Student: The target is a neutral zinc metalloprotease from an unclassified Curvibacter: MSAPNENKLASLRDRRHALLAQVAGLEIEIAMELNDRPAACEAQVRMFAEVAARRALRGLDLNGGQ
The starting antibody Fv, numbered sequentially along each chain, is: VH: EVQLVESGGGLVQPGGSLRLSCAASGFTPGVYEDHWVRQAPGKGLEWVASIIPIGGNIYYADSVKGRFTISADTSKNTAYLQMNSLRAEDTAVYYCARQDLVGPPDTEMEYWGQGTLVTVSS VL: DIQMTQSPSSLSASVGDRVTITCRASQSISSYLAWYQQKPGKAPKLLIYSASNLQSGVPSRFSGSRSGTDFTLTISSLQPEDFATYYCQQSKSYPLTFGEGTKVEIK

Backbone model:
């Protein structure tokens, strides 16, 4: 087998980050329904980390990201 | 050196409006929650509103819902409190405070500005 | 909403005394409680987070403890610079709520 397909790998990583951001979003909603501020804040931090990772992948794949 | 600076306080008649600003500087990029906390003369601390600027999550004390609007401009690293329909009981020093949600998760309101006075007088 | 009942409202003590301030939460807040110090004309300063953890730069004479919904701030040996009003604040649920404050004065 040849070396890993870098475009496919980047696509798969981007999709994984998107799903993890959605999971964190649901965790925020659950925590807010429970009025559990610490849980909501923790899930917020996780959601933003996944969003930031997606933007980093775009910078690697697209010239012109800021 | 990190810093929070409030501005926009002053004297206003009942029913009037003011907009407060909280300019943050020196903070590393991260996830923060910004708070407005007020203190009436000779009284204790009262939480007013909070925002997580990146996510736009917003919370209000019941005493200000419908009259006050918290917002943020992340490009300026500044939070705002638009205060409408002001009442005598809104007279207070208004502090902004910031919590770092990424750091030690329970540091609470670690950073505070020095406050801006709002006087609502008929 | 979670009420924070703080006592006493004021106290007088001598330099070197052990000072104890209490807060009670109206329902469970786990350890999501902070203590702040405020001097006249100044913003509050965080002393204790998570009920018992000392904030960086705060002298070790300050300590916090929890027993159920009862929380205690202790100053083991009061110093002249400790004249201030102290507030507890719960961070478990919105609305965030503070205790009424305890003013510490030197005799």
């Amino acid at each position: 087998m040849s070396a890993p397909n870098e475009n496919k790998l980047a696509s798969l990583r981007d999709r994984r980050h998107a799903l993890l951001a959605q999971v964190a979003g649901l965790e925020i909603e659950i925590a807010m329904e429970l009025n559990d501020r610490p849980a909501a804040c923790e899930a917020q931090v996780r959601m933003f980390a996944e969003v930031a990772a997606r933007r980093a992948l775009r910078g690697l794949d697209l010239n012109g990201g800021q | 050196e990190v810093q929070l600076v409030e501005s926009g306080g002053g004297l206003v008649q009942p029913g009037g409006s003011l907009r407060l600003s909280c300019a943050a500087s020196g903070f590393t990029p991260g996830v923060y929650e910004d708070h407005w906390v007020r203190q009436a003369p000779g009284k204790g601390l009262e939480w007013v509103a909070s925002i997580i600027p990146i996510g736009g999550n917003i919370y209000y004390a019941d005493s200000v819902k419908g009259r006050f609007t918290i917002s943020a401009d992340t490009s300026k690293n500044t939070a705002y409190l638009q205060m409408n329909s002001l009442r005598a009981e809104d007279t207070a020093v208004y502090y902004c405070a910031r919590q770092d949600l990424v750091g030690p998760p329970d540091t609470e309101m670690e950073y505070w500005g020095q406050g801006t006075l709002v006087t609502v007088s008929s | 909403d979670i009420q924070m009942t703080q006592s006493p409202s004021s106290l007088s003590a001598s330099v070197g005394d052990r000072v104890t301030i209490t807060c009670r939460a109206s329902q469970s807040i786990s350890s999501y409680l902070a203590w702040y110090q405020q001097k006249p004309g100044k913003a509050p300063k965080l002393l204790i987070y998570s009920a018992s953890n000392l904030q960086s730069g705060v002298p070790s004479r300050f300590s916090g403890s929890r027993s159920g919904t009862d929380f205690t701030l202790t100053i083991s040996s009061l110093q002249p610079e400790d004249f201030a009003t102290y507030y507890c604040q719960q961070s478990k649920s919105y609305p965030l709520t503070f205790g009424e404050g305890t003013k510490v004065e030197i005799k």

Tutor: All structures and outcomes here are computed rather than measured, so real binding may differ.

Student: What does VL p.Leu96Ile do?

Tutor: It scores level with the starting design, which remains the baseline. Leucine and isoleucine are similarly sized hydrophobes, and both rest against target Arg37.

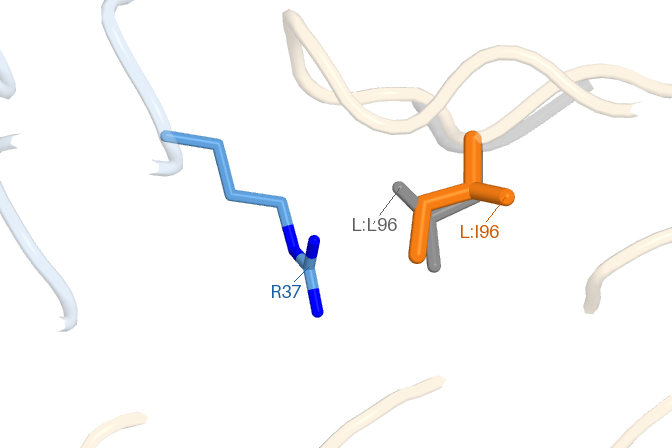
VL p.Leu96Ile beside target Arg37, with the old side chain gray, the new one orange and target residues blue. The close-ups each come from a single predicted structure, whose polar contacts are dashed; the description keeps to bonds found in a majority of the models.

Student: And VH p.Gly55Tyr?

Tutor: It is a poorer predicted binder. The CDR-H2 glycine only grazes target Gln44, and with tyrosine the model cannot place the antibody reliably. The loop may need glycine's small size or flexibility.

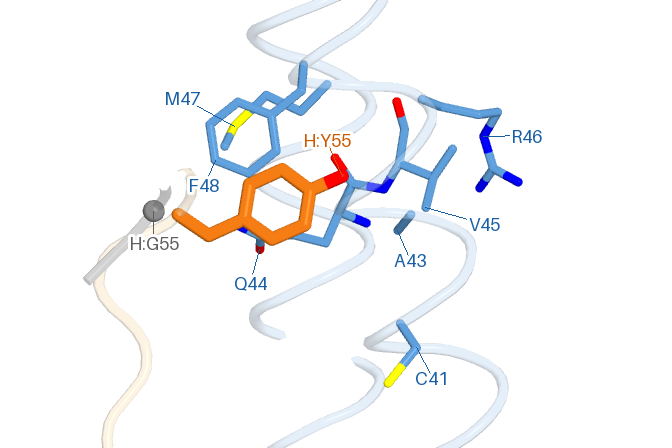
VH p.Gly55Tyr overlaid on the baseline pose, near target Gln44, Met47 and Phe48.

Student: What about VL p.Tyr32Arg with VL p.Tyr94Val?

Tutor: Expected affinity is about the same, so the baseline stays. The tyrosines contact target Asn35, Arg37 and Pro38, but the variant docks differently. VL Arg32 lies against target Leu60, near the like-charged Arg58, while VL Val94 brushes target Asp61. Similar outcomes can hide different interfaces.

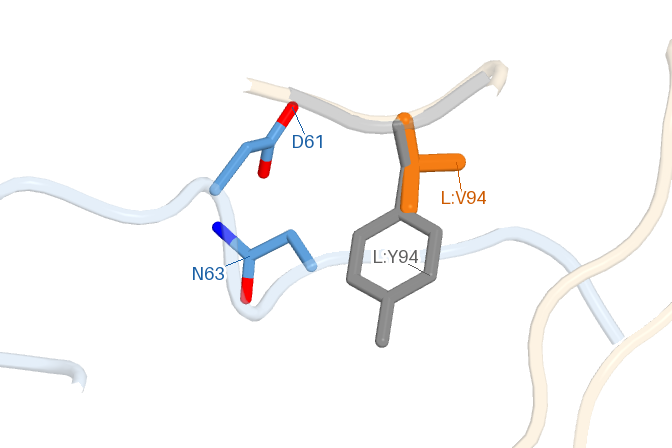
VL p.Tyr94Val near target Asp61 and Asn63, with the baseline overlaid on the variant's pose.

Student: How does VH p.Leu101Phe fare?

Tutor: It scores alongside the baseline and is not kept. In CDR-H3, the larger ring retains leucine's contact with target Cys41 and adds Val45. However, VH Val102 loses target Val45 and VL Leu96 loses target Arg37, which may cancel the gain.

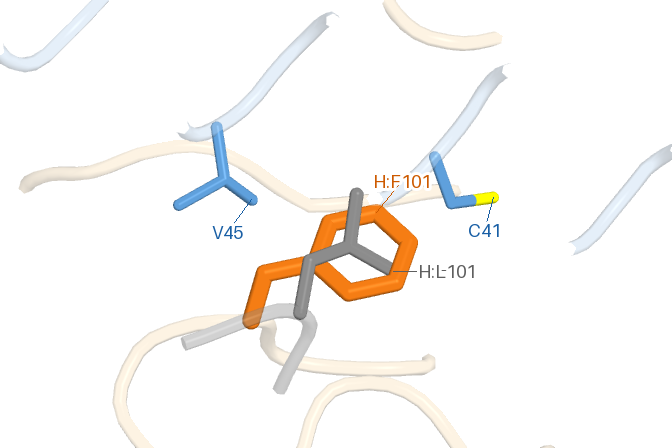
VH p.Leu101Phe with target Cys41 and Val45.

Student: What of VH p.Asn57Ile plus VL p.Lys92Arg?

Tutor: Predicted binding hardly changes, so the baseline stands. VH position 57 trades a hydrogen bond to target Gln44 for packing. VL Arg92, still positive, preserves the salt bridge to target Asp36 and the backbone bond to Arg37, and adds a hydrogen bond to the Asn35 backbone.

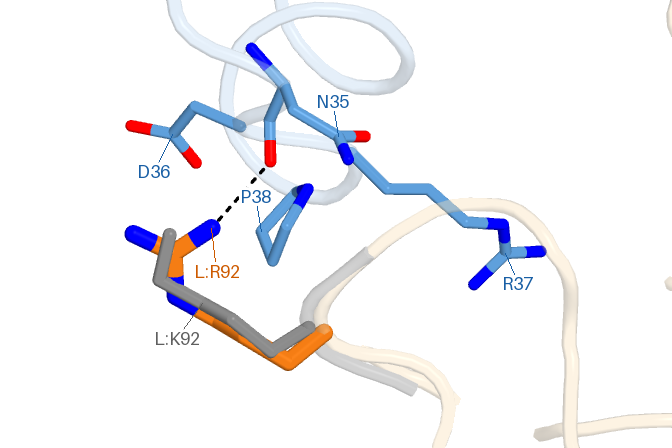
VL p.Lys92Arg alongside target Asn35 through Pro38.

Student: And VH p.Tyr59Lys with VL p.Tyr32Met?

Tutor: The pair is expected to reduce affinity. It removes the aromatic rings lying against target Met32 and Pro38, respectively. No dependable pose emerges, and neither mutation can be blamed alone.

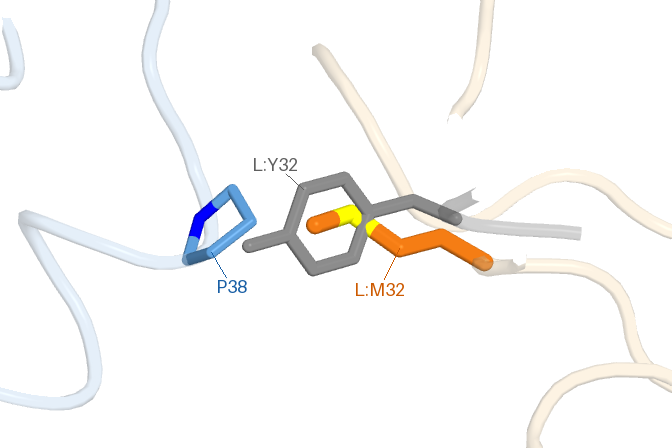
VL p.Tyr32Met with target Pro38.

Student: What happens with VH p.Gln99Met and VL p.Leu96Val?

Tutor: This variant is less likely to bind, by the model. In the baseline, VH Gln99 hydrogen-bonds to target Arg37 and VL Leu96 packs against it. Methionine is a poor hydrogen-bond partner and valine is shorter, so that arginine may lose support, though the new pose is uncertain.

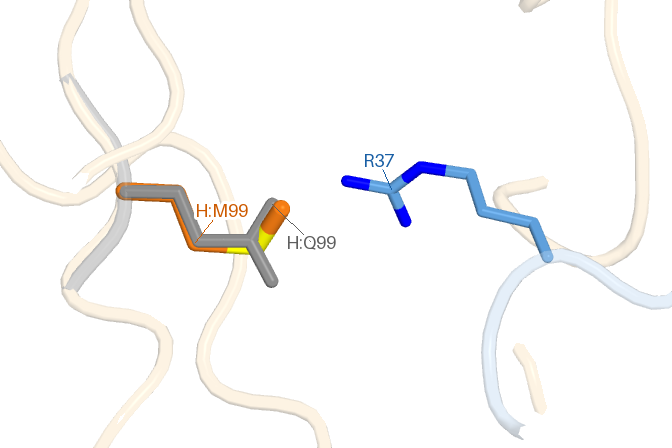
VH p.Gln99Met overlaid on the baseline pose, beside target Arg37.

Student: How about VH p.Leu101Ile with VL p.Tyr94Thr?

Tutor: It scores below the baseline. VH Leu101 ordinarily meets target Cys41, while VL Tyr94 hydrogen-bonds to target Asn35 and Arg37. Threonine lacks tyrosine's reach, but without a trustworthy pose the cause stays open.

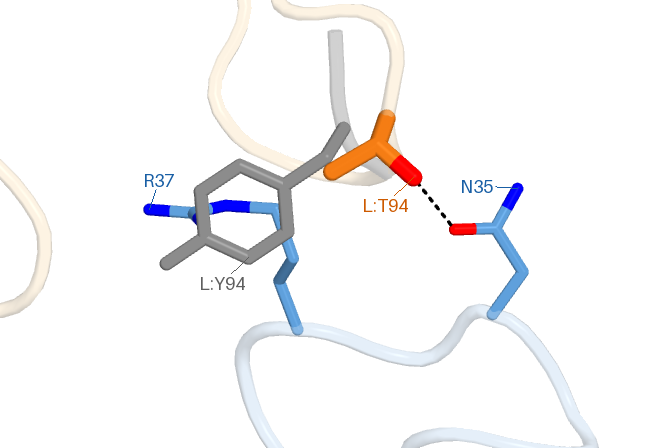
VL p.Tyr94Thr with target Asn35 and Arg37.

Student: And VH p.Tyr32His, VH p.Tyr59Lys and VL p.Leu96Thr together?

Tutor: They give a better predicted binder, which becomes the baseline. VH Lys59 packs against target Met32 as tyrosine does, and its flexible, amine-tipped chain adds hydrogen bonds to that residue's backbone and to target Asn35. VH His32 skims target Gln44, where tyrosine has no stable contact, and VL Thr96 only brushes target Arg37.

Elsewhere, CDR-H2 gains packing with target Ile28, Met32 and Met47, while VH Asn57, VH Val102 and VL Tyr94 each lose a contact. No single mutation can take the credit.

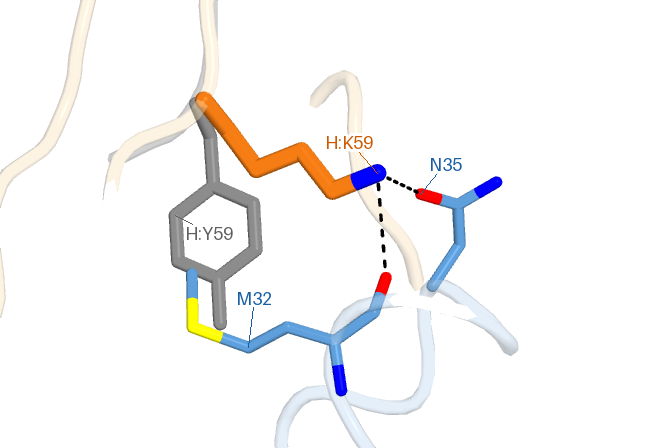
VH p.Tyr59Lys near target Met32 and Asn35, with the preceding baseline overlaid on the variant's pose.

Student: What do VH p.Ile54Gly and VH p.Met109Leu do?

Tutor: They are expected to enhance affinity, and both carry forward. VH position 54 gives up packing against target Met47 and just grazes Phe48, while VH position 109 has no consistent contact either way. VH Ile52 gains target Cys41, and VH Val31 and Val102 gain target Val45, though some contacts with target Ile28 and Met32 disappear. Perhaps less bulk lets the loops settle differently on the helix, but the mutations are not tested separately.

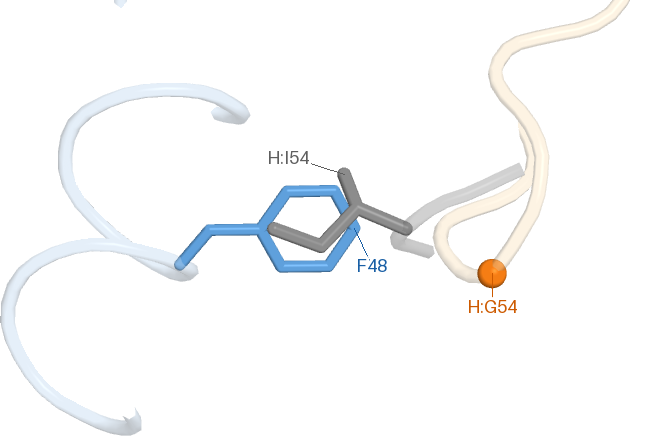
VH p.Ile54Gly near target Phe48, with the preceding baseline overlaid on the variant's pose.

Student: What about VH p.His35Thr, VL p.Lys92Phe and VL p.Tyr94Thr?

Tutor: That variant is expected to be a much weaker binder. It docks differently, with VL Phe92 skimming target Gly59 and Leu60 and neither threonine holding a contact. Losing VL Lys92's salt bridge to target Asp36 and VL Tyr94's packing against target Met32 and Arg37 plausibly matters more than losing VH His35's faint touch on Arg37.

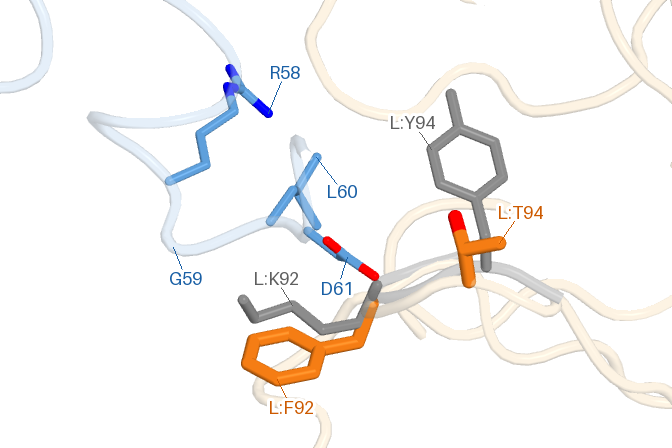
VL p.Lys92Phe and p.Tyr94Thr near target Arg58 through Asp61, with the baseline overlaid on the variant's pose.

Student: And VH p.Gly55Tyr, VH p.Ile58Arg and VH p.Leu101Arg?

Tutor: The trio scores below the baseline. In a shifted pose, VH Tyr55 reaches target Ile28 and Met47, while VH position 58 still has no regular partner. VH Arg101 keeps target Cys41, loses Val45 and bonds to Gln44, but sits near the positive target Arg37. Repulsion may contribute.

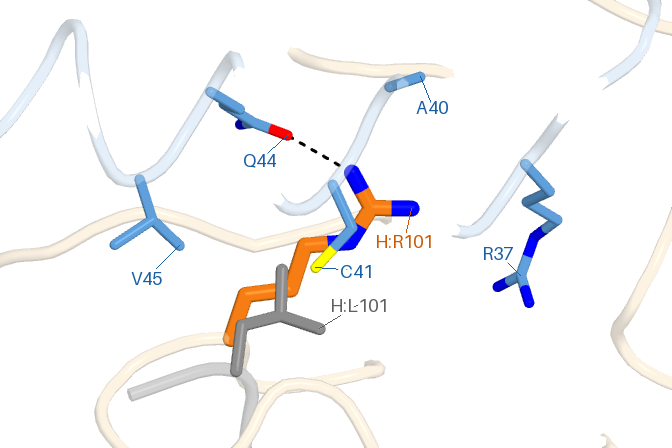
VH p.Leu101Arg among target Arg37, Cys41, Gln44 and Val45.

Student: What does VH p.Glu33Arg do?

Tutor: It is a far poorer predicted binder. The CDR-H1 glutamate forms a salt bridge with target Arg37, which another arginine would be expected to repel. The antibody adopts a different pose, with VH Arg33 bonding to the backbone of target Leu62, close to the like-charged Arg55. This lone mutation suggests the original charge pair is an anchor.

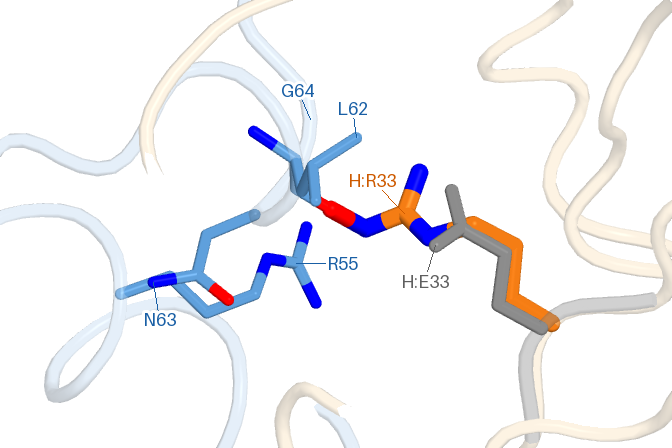
VH p.Glu33Arg near target Arg55 and Leu62, with the baseline overlaid on the variant's pose.

Student: How do VH p.Ile52Leu and VL p.Tyr32Phe fare?

Tutor: By the model, binding becomes much less likely. VH Ile52 normally fits against target Cys41 and Gln44, and VL Tyr32 against target Pro38. The variant cannot be placed with confidence, so contacts do not explain why moving a branch and removing a hydroxyl cost so much.

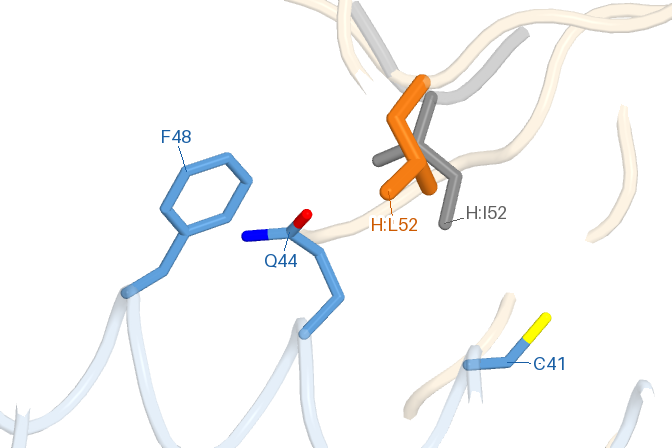
VH p.Ile52Leu overlaid on the baseline pose, near target Cys41, Gln44 and Phe48.

Student: And VH p.Val31Thr, VH p.Leu101Phe and VL p.Lys92Ser?

Tutor: They are expected to reduce affinity sharply. VL Ser92 keeps the backbone bond to target Arg37 but loses the Asp36 salt bridge and Pro38 packing. VH Thr31 exchanges target Val45 for Gln44, and VH Phe101 adds Gln44, while VH Ile52 and Val102 each lose a packing contact. Since the phenylalanine alone is neutral in the starting design, the other two mutations are likelier causes.

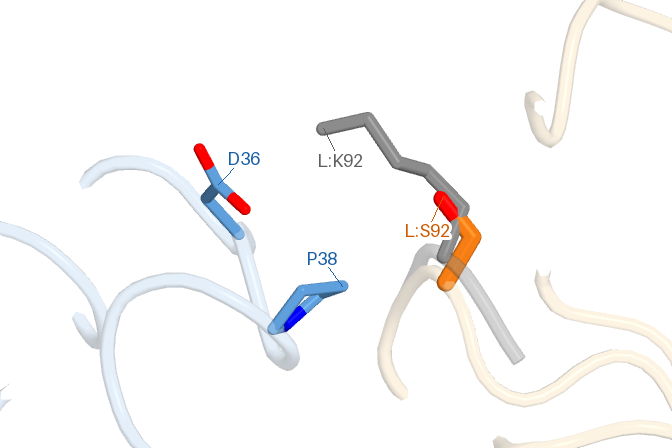
VL p.Lys92Ser with target Asp36 and Pro38.

Student: What about VH p.Asn57Ile?

Tutor: It scores above the baseline and is kept. Asparagine packs only against target Met32, whereas isoleucine reaches Ile28, Met32 and Ala40, a nonpolar patch that probably suits it. VH Gly56 gains a backbone hydrogen bond to target Gln44, though VH Leu101 and Val102 lose target Val45. Its earlier pairing with VL p.Lys92Arg is neutral, so the benefit seems to depend on the surrounding sequence.

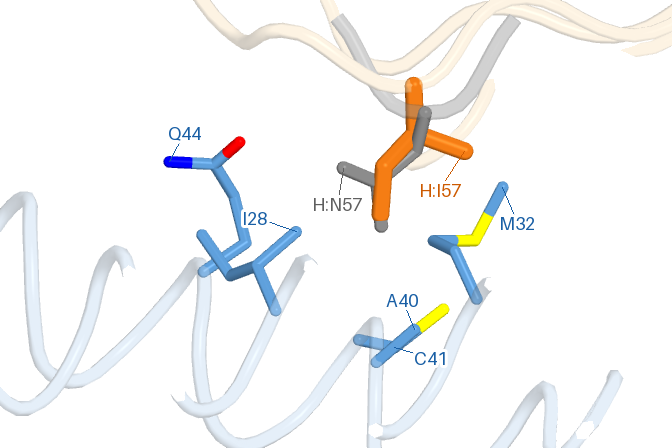
VH p.Asn57Ile among target Ile28, Met32, Ala40 and Gln44.

Student: And VH p.His35Asp with VH p.Gly55Val?

Tutor: That pair scores far below the baseline. VH Asp35 loses histidine's light contact with target Arg37, and VH Val55 merely skims target Gln44 and Met47. VH Gly56 loses its bond to target Gln44 and VH Ile52 loses target Cys41, hinting at a disturbed CDR-H2.

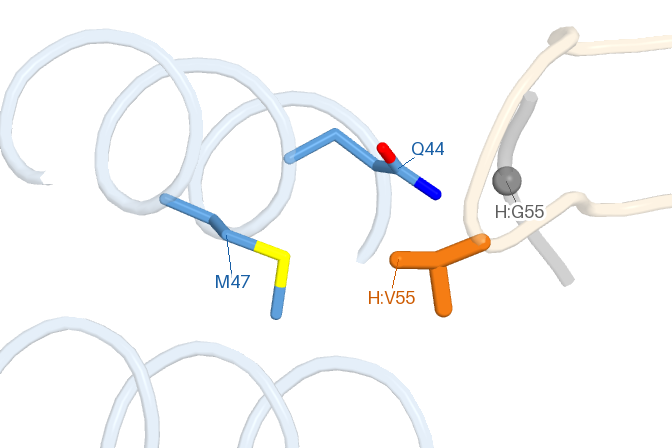
VH p.Gly55Val near target Gln44 and Met47, with the baseline overlaid on the variant's pose.

Student: Which design is best overall?

Tutor: The one carrying VH p.Tyr32His, p.Ile54Gly, p.Asn57Ile, p.Tyr59Lys and p.Met109Leu, plus VL p.Leu96Thr. It is a far better predicted binder than the start, with an interface modelled at moderate confidence: VH: EVQLVESGGGLVQPGGSLRLSCAASGFTPGVHEDHWVRQAPGKGLEWVASIIPGGGIIKYADSVKGRFTISADTSKNTAYLQMNSLRAEDTAVYYCARQDLVGPPDTELEYWGQGTLVTVSS VL: DIQMTQSPSSLSASVGDRVTITCRASQSISSYLAWYQQKPGKAPKLLIYSASNLQSGVPSRFSGSRSGTDFTLTISSLQPEDFATYYCQQSKSYPTTFGEGTKVEIK

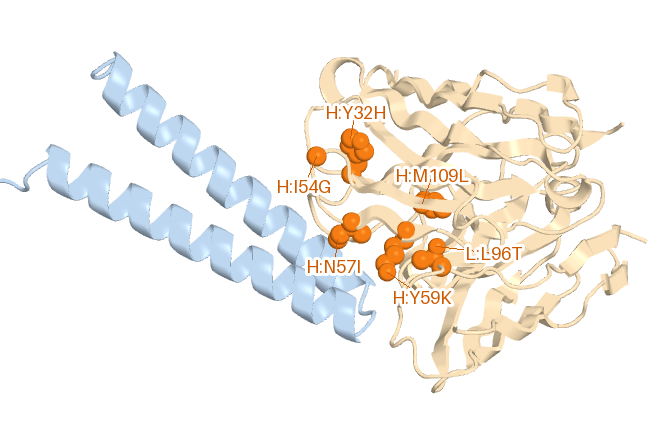
The final complex, with the target pale blue, the binder pale orange and side chains that differ from the start as orange spheres.

Student: What does this target want from a binder?

Tutor: The predictions favor surrounding target Arg37 with an acidic VH Glu33, a hydrogen-bonding VH Gln99, an aromatic VL Tyr94 and the CDR-L3 backbone. They also favor a positive side chain at VL position 92 for target Asp36, with VL Tyr32 against target Pro38.

Along the helices they prefer nonpolar packing: VH Ile57 on target Ile28, Met32 and Ala40, VH Ile52 and Leu101 on target Cys41, and VH Val31 on target Val45 and Phe48. They disfavor positive charge facing target Arg37, replacing VH Gly55 with bulkier residues, and combinations that remove the charge at VL position 92.